# Designing a minibinder for an XRE family transcriptional regulator

How can a small helical protein complement a surface that mixes lysines and an arginine with acidic side chains, hydroxyl groups and a few nonpolar patches? Polar groups must give up water to enter an interface, and new contacts have to repay that cost. The target posing this problem is an XRE family transcriptional regulator from Eubacteriales.

Target sequence: MQEKRTDELDELLETMKPEQLGDYYKDNKKYMADDKKTFSYYMKDVLANKNLMCTNRKICLKDIYSIAGVSESYGEKILNMEKHTKNRDLILRFCIAGHFLLDEVNRALKLYGMNPLYAKDKRDACFIVAINNRKYELFEIDDMLERQGLKKISKEE

Starting binder, 86 residues: FDEDYDYDFKSYFEFNQALVQFDNYLSYQLKQGIKSKEEIQKLFKIQFKKFIEAYQELRENYPDEDEDDYDELADFMEYLVEEYQQ

Here is the predicted structure of the unmutated complex.
């Protein structure tokens, strides 16, 4: 782990005076969160780990963009946060296409500045159940959503 | 994407697929050096005007589609302007 542990930084901050804050930022610049890089790194790391574990099929970024219904160029800029989107469904389509586990989906959403899947939201509950049952085909999730009168997730007919 | 391309879309899915194909086509032509940046900008300007007109027609002809779907198309079109109109 190249990151300094948060508990180490918490201890340092516990006794820090306000006038020391500028030095804290300077001394710990490489450990300060960069939401754009953190999200991009996390998404690629999750996908890379899944591909190392895969014995029959690898999932590349091109597949994720295609499944999510975006061009490669647009998809890449969204993934790298060069172009910011407020479309939570797009981030969900990225995660579902990458076969993300529930914890991985929720962390990806959080890193992008979005709310995690919430069990008391009907549509989110549908995503939670689908992911936990390893239903990663968008048409299958659409079927689940439509049976409950909920908006589809895919950009396919 | 030429003068014969049919911009008559029956759903946001068809429209979105056409936009994806358009972006991929332009990007490929530029990256492979088949067309210059100036040629790409000229092609984009001509064809994208047709996409704008088709978007308006799609919204008028298929008002039952979810507004979020139309908003997503508009966001993608805004990106294309940023990418190719400069």
């Amino acid at each position: 782990m190249q990151e300094k542990r948060t508990d180490e930084l918490d201890e340092l901050l516990e006794t820090m005076k306000p006038e020391q804050l500028g030095d804290y930022y300077k001394d710990n610049k490489k450990y300060m969160a960069d939401d754009k890089k953190t999200f991009s790194y996390y998404m690629k790391d999750v996908l890379a780990n899944k591909n190392l574990m895969c014995t029959n099929r690898k999932i590349c970024l091109k597949d994720i963009y295609s499944i999510a219904g975006v061009s490669e160029s647009y998809g890449e800029k969204i993934l790298n946060m060069e172009k910011h989107t407020k479309n939570r469904d797009l981030i969900l389509r990225f995660c579902i296409a990458g076969h993300f586990l529930l914890d991985e989906v929720n962390r990806a959403l959080k890193l992008y500045g979005m709310n995690p899947l919430y069990a008391k939201d009907k549509r989110d509950a549908c995503f939670i159940v689908a992911i936990n049952n390893r239903k990663y085909e968008l048409f299958e999730i659409d079927d689940m959503l439509e049976r409950q009168g909920l908006k589809k997730i895919s950009k396919e007919e | 994407f030429d003068e014969d391309y049919d911009y008559d879309f029956k759903s946001y899915f068809e429209f979105n697929q056409a936009l994806v194909q358009f972006d991929n086509y332009l990007s490929y032509q530029l990256k492979q050096g088949i067309k210059s940046k100036e040629e790409i900008q000229k092609l984009f300007k001509i064809q994208f005007k047709k996409f704008i007109e088709a978007y308006q027609e799609l919204r008028e002809n298929y008002p039952d589609e979810d507004e979020d779907d139309y908003d997503e198309l508009a966001d993608f079109m805004e990106y294309l302007v940023e990418e190719y109109q400069q």

All structures and binding effects described here are computed, and none has been measured.

## 1. N16E and E82Q

Problem: In binder helix 1, N16 hydrogen-bonds to target K155 and the G69 backbone. In helix 3, E82 forms a salt bridge with target K83. Are N16E and E82Q likely to harm binding?

Solution: Yes, the predicted harm is large, and the starting design stays. The variant has no reliable bound arrangement. A charge beside the target backbone or the loss of a salt bridge could be responsible.

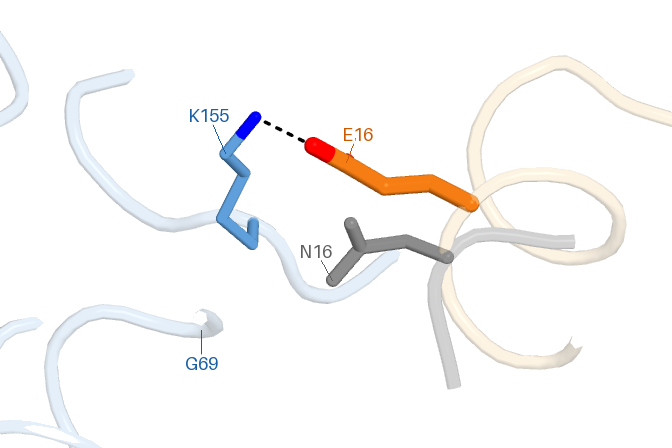
N16E with target G69 and K155, showing the old side chain in gray, the new one in orange and target residues in blue. The close-ups each come from a single predicted structure, whose polar contacts are dashed; the text counts only contacts that most of the models share.

## 2. Y12N and F76H

Problem: Binder Y12 rests against target K155, and binder F76 against target Y74. Would Y12N and F76H hurt the interaction?

Solution: No, they should help, and both are carried forward. N12 makes no lasting contact, while H76 stays against Y74. Binder D23 gains a hydrogen bond to target S73, and binder N16 loses its bond to K155. These exchanges do not clearly explain the gain.

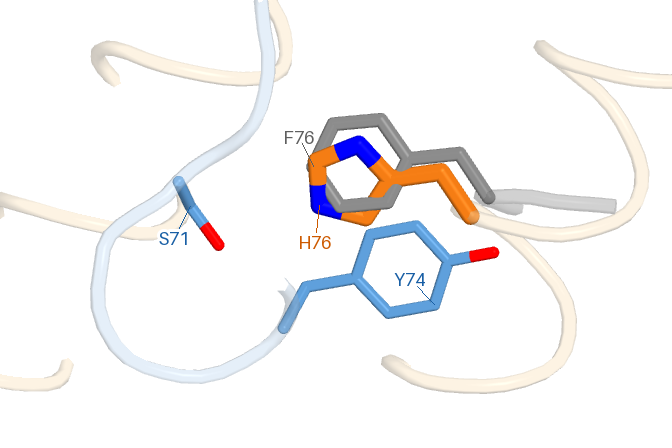
F76H with target S71 and Y74.

## 3. D23N and N24F

Problem: In helix 1, binder D23 hydrogen-bonds to target S71 and S73. Its neighbor N24 touches S71 and bonds to the backbone of target E72. How is binding affected by D23N and N24F?

Solution: Very negatively, the prediction says, and both are dropped. The binder can no longer be placed with confidence. Phenylalanine's bulk and inability to replace the hydrogen bond may matter, although D23N could contribute.

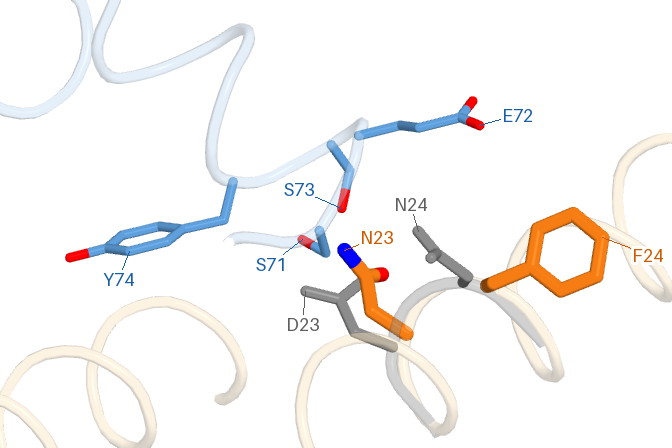
N24F and D23N, overlaid on the earlier design's pose, with target S71, E72, S73 and Y74.

## 4. E72D and E78L

Problem: In helix 3, binder E72 forms salt bridges with target R93 and K155 and hydrogen-bonds to N87. Binder E78 only grazes target K83. Are E72D and E78L likely to be harmful?

Solution: Yes, likely very harmful, so neither is kept. D72 holds N87 but loses both salt bridges, and L78 finds no steady partner. Aspartate, one carbon shorter, probably lacks the necessary reach.

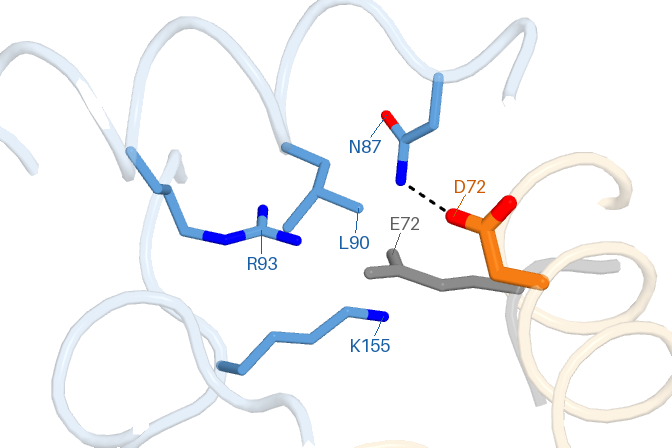
E72D with target N87, L90, R93 and K155.

## 5. D23E and D75E

Problem: Binder D23 bonds to target S71 and S73, while D75 in helix 3 just brushes target Y74 and K83. Would you expect D23E and D75E to hurt the interaction?

Solution: Yes, they likely hurt it greatly, and the variant is set aside. E75 gains hydrogen bonds to target T85 and the K86 backbone, but E23 loses S73 and binder N24 loses its contacts. The longer side chain at 23 may dislodge this part of helix 1.

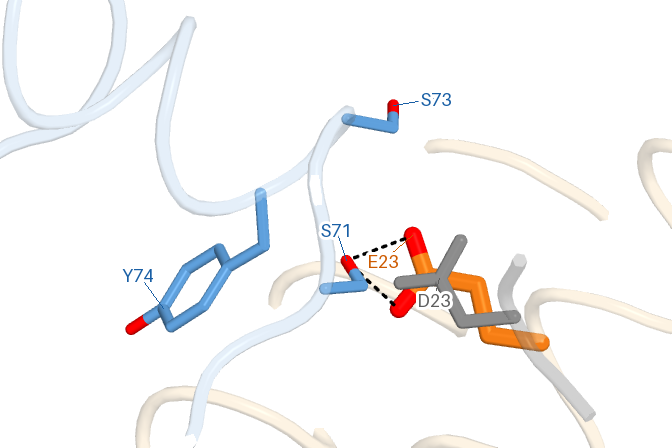
D23E with target S71, S73 and Y74.

## 6. N24D and D66T

Problem: Binder N24 meets target S71 and the E72 backbone. In a binder loop, D66 forms a salt bridge with target K151. What do N24D and D66T do to binding?

Solution: They are predicted to weaken it and are discarded. D24 retains its contacts, and T66 touches K151 without the salt bridge. One possible cost is the new negative charge near acidic target E72.

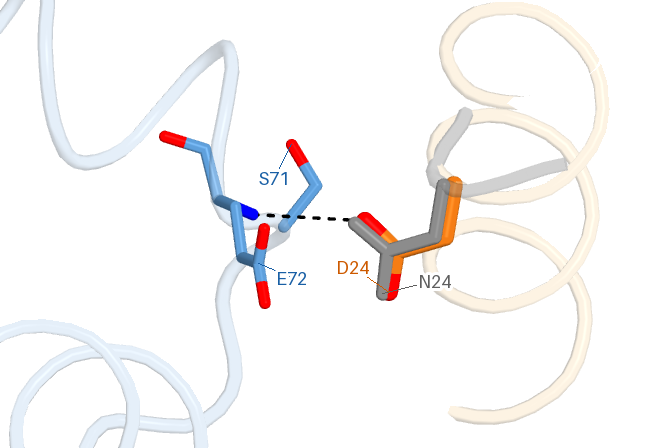
N24D with target S71 and E72.

## 7. D66Y and Y79F

Problem: Binder D66 pairs with target K151. In helix 3, Y79 hydrogen-bonds to target S73 and lies against S73, Y74 and K77. Are D66Y and Y79F likely to harm binding?

Solution: No, they are likely beneficial, and this becomes the best design so far. Both positions keep their packing while giving up the salt bridge and hydrogen bond. Those polar contacts may not have repaid the cost of shedding water, but neither mutation can be credited alone.

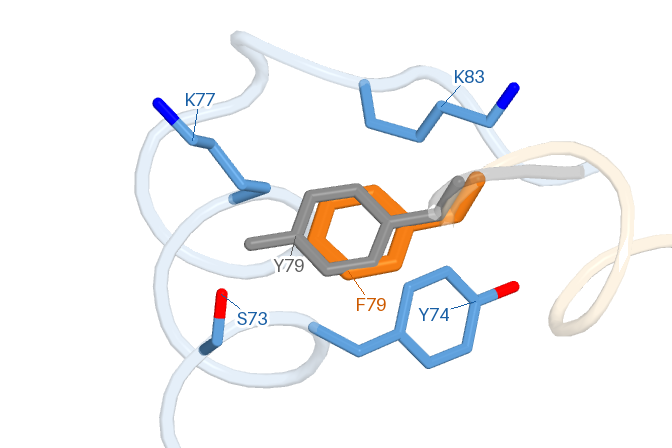
Y79F with target S73, Y74, K77 and K83.

## 8. E72Q and F79Y

Problem: Binder E72 engages target N87, R93 and K155, and binder F79 covers target S73, Y74 and K77. Would E72Q and F79Y hurt the interaction?

Solution: Yes, a large loss is predicted, and neither stays. Q72 hydrogen-bonds to N87 and R93 but cannot form salt bridges. Y79 regains its bond to S73. The missing charge is the likelier cause, though the restored hydroxyl may also cost something.

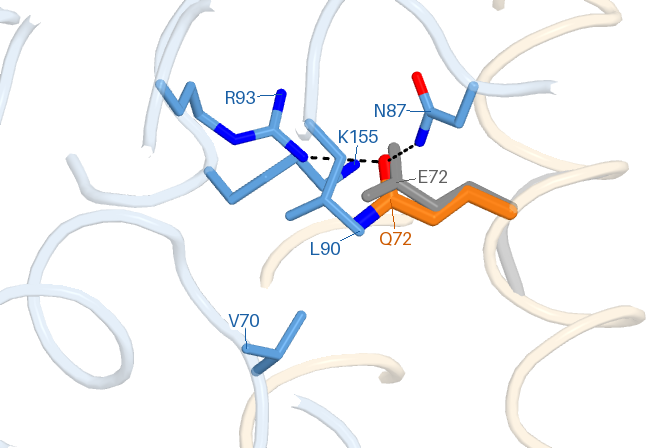
E72Q with target V70, N87, L90, R93 and K155.

## 9. F13Y and D68E

Problem: In binder helix 1, F13 lies along target K155, E156 and E157. In helix 3, D68 scarcely reaches target K151. How is binding affected by F13Y and D68E?

Solution: Hardly at all in the prediction, so the best design so far stands. Y13 keeps K155 and E157 but loses E156, and E68 remains marginal. Both mutations largely preserve the original chemistry, which may explain the tolerance.

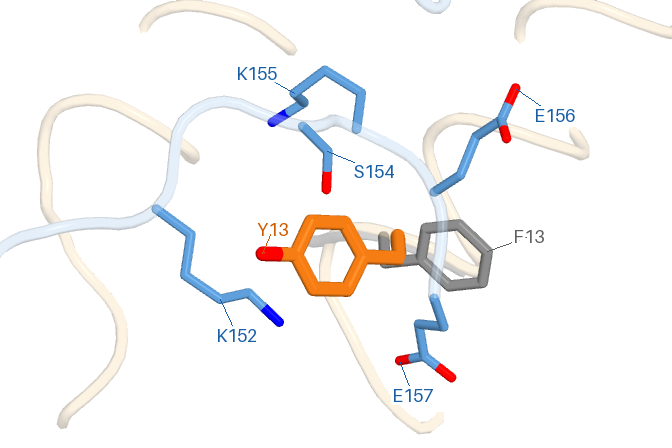
F13Y with target K152, S154, K155, E156 and E157.

## 10. N16M and D68E

Problem: Binder N16 bonds to the target G69 backbone and touches K155, while binder D68 grazes target K151. Are N16M and D68E likely to be harmful?

Solution: Yes, likely harmful, and both are dropped. M16 only brushes G69, and E68 still grazes K151. Since D68E also appears in the neutral variant 9, the lost contacts at 16 are the probable cause.

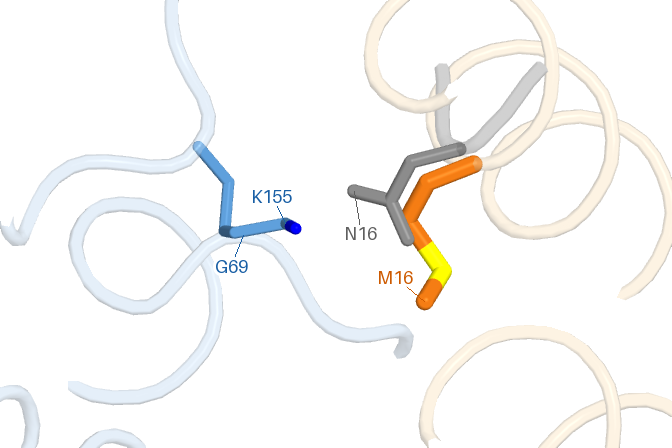
N16M with target G69 and K155.

## 11. N24D and E72D

Problem: Binder N24 contacts target S71 and the target E72 backbone. The binder's own E72 bridges target R93 and K155 and bonds to N87. Would you expect N24D and E72D to hurt the interaction?

Solution: Yes, they likely hurt it, and neither is kept. D24 preserves its contacts, while D72 holds N87 and K155 but misses R93. Short reach again seems plausible, although both mutations have appeared in weaker variants and may share responsibility.

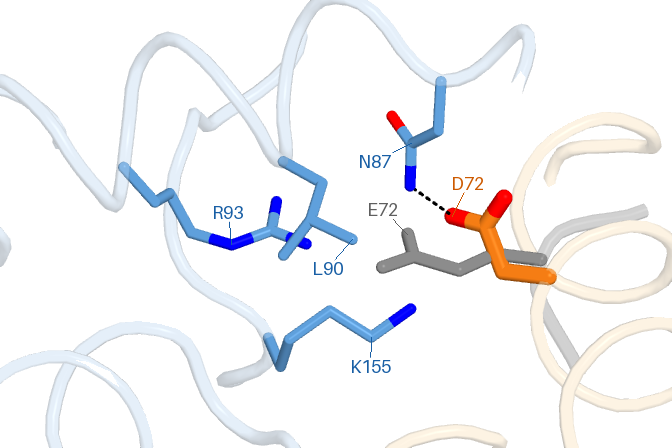
E72D with target N87, L90, R93 and K155.

## 12. D68T and H76E

Problem: Binder D68 lightly touches target K151, and binder H76 rests on target Y74. How does binding respond to D68T and H76E?

Solution: Predicted binding falls sharply, and the variant is discarded. T68 stays peripheral, while E76 keeps Y74 and adds a salt bridge to target K155. The contacts do not explain the loss, though partly burying a carboxylate beside an aromatic ring may be costly.

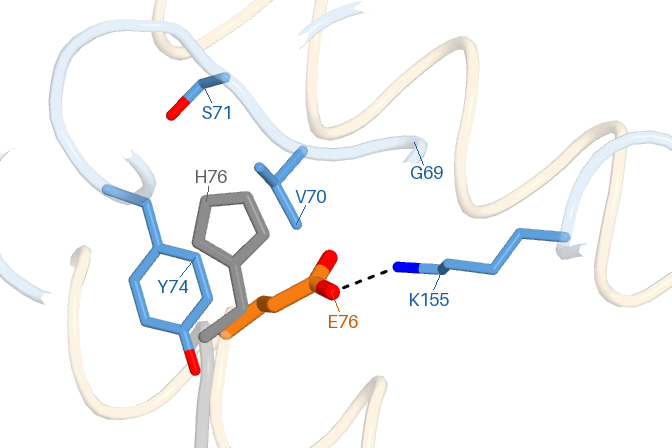
H76E with target G69, V70, S71, Y74 and K155.

## 13. F13D and D68W

Problem: Binder F13 contacts target K155, E156 and E157, and binder D68 skims target K151. Are F13D and D68W likely to harm binding?

Solution: Yes, the expected harm is large, so neither stays. D13 touches K155 and acidic E156. W68 presses against target N87, K151 and K155, while binder D69 loses its salt bridge to K151. Charge repulsion at 13, crowding at 68, or both could account for this.

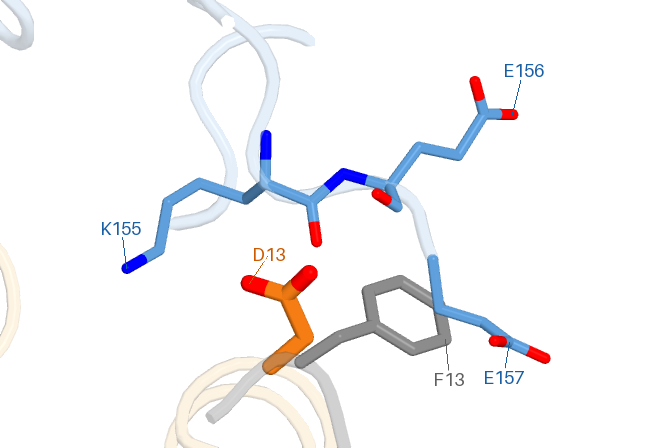
F13D with target K155, E156 and E157.

## 14. E72S and H76E

Problem: Binder E72 holds target N87, R93 and K155, with binder H76 against target Y74 one helical turn away. Would E72S and H76E hurt the interaction?

Solution: Yes, probably severely, and both are dropped. S72 hardly reaches N87 or K155 and loses R93. E76 again pairs with K155, but apparently cannot replace the network at 72 and may carry its own penalty.

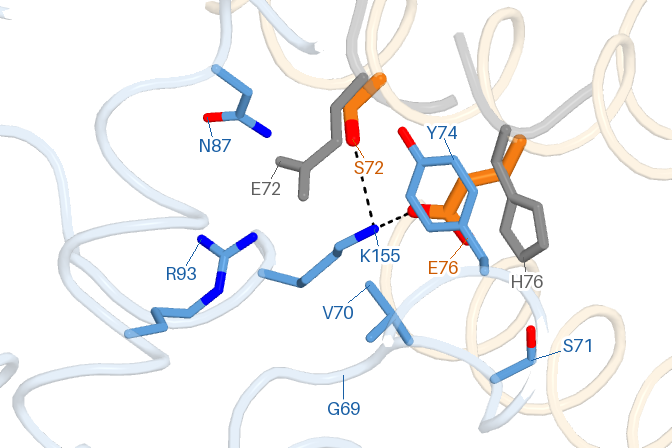
E72S and H76E with target G69, V70, S71, Y74, N87, R93 and K155.

## 15. F13A and D75E

Problem: Binder F13 lies against target K155, E156 and E157. Binder D75 makes only glancing contact with target Y74, K83 and T85. How is binding affected by F13A and D75E?

Solution: Positively, according to the prediction, and both are carried forward. A13 touches only E156. E75 reaches T85, hydrogen-bonding to it and to the target K86 backbone. These bonds plausibly help, though alanine may contribute too. They also form in variant 5, which points to D23E as the liability there.

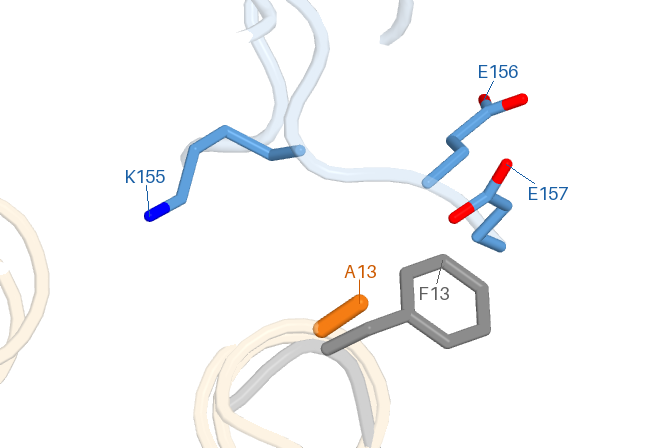
F13A with target K155, E156 and E157.

## 16. D23G and Y66D

Problem: Binder D23 now hydrogen-bonds only to target S71, and binder Y66 leans on target K151. Are D23G and Y66D likely to be harmful?

Solution: No, likely neutral, so the best design so far stands. G23 almost loses touch with S71, while D66 restores the K151 salt bridge. The effects may cancel, or each may be small.

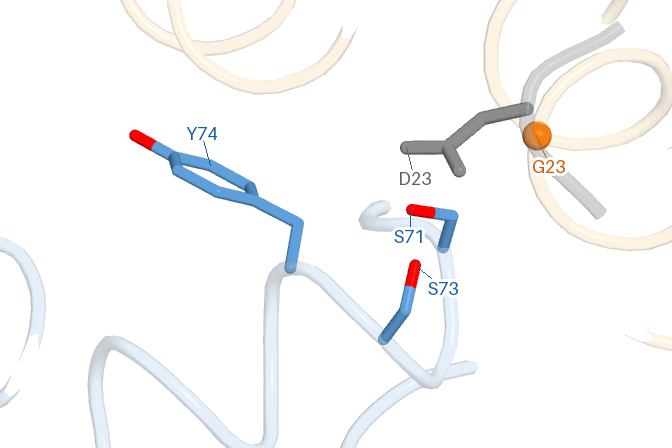
D23G with target S71, S73 and Y74.

## The final design

The best design overall is variant 15, which carries Y12N, F13A, D66Y, D75E, F76H and Y79F. It is predicted to bind far better than the starting design, and its interface is modelled with confidence.

Final sequence: FDEDYDYDFKSNAEFNQALVQFDNYLSYQLKQGIKSKEEIQKLFKIQFKKFIEAYQELRENYPDEYEDDYDELAEHMEFLVEEYQQ

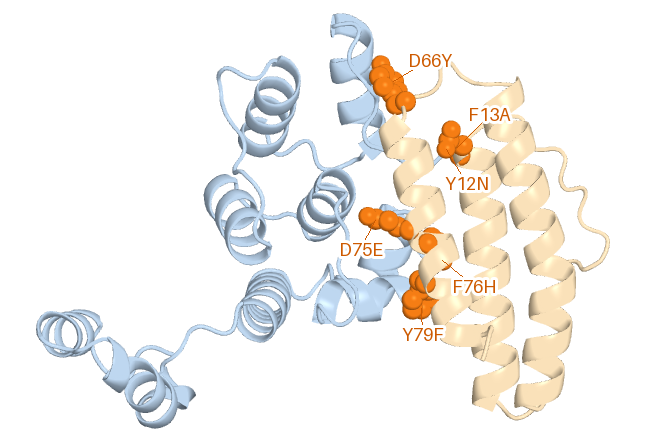
The final complex, with the target in pale blue, the binder in pale orange and side chains that differ from the start as orange spheres.

## What this target wants from a binder

The predictions most consistently favor glutamate at binder position 72, long enough and suitably charged to engage target N87, R93 and K155 together. Further along helix 3, they favor E75 reaching target T85 and the K86 backbone, with H76 and F79 placing rings against target Y74. Binder D69 and E82 supply additional salt bridges to target lysines.

On helix 1, the predictions favor asparagines at 16 and 24 for bonding to the target backbone, flanking V20 on target V70 and S71. Position 23 accepts aspartate, or glycine alongside D66. Positions 12 and 13 need no aromatic ring, and loop position 66 accommodates tyrosine or aspartate.

The predictions argue against shortening or neutralizing binder E72, placing acids at 13, 16, 24 or 76, lengthening D23, and adding bulky hydrophobic groups at 16, 24 or 68. Because every variant pairs two mutations, these preferences remain inferences. Despite the target's many lysines, predicted binding depends more on where an acid sits than on how many the binder carries.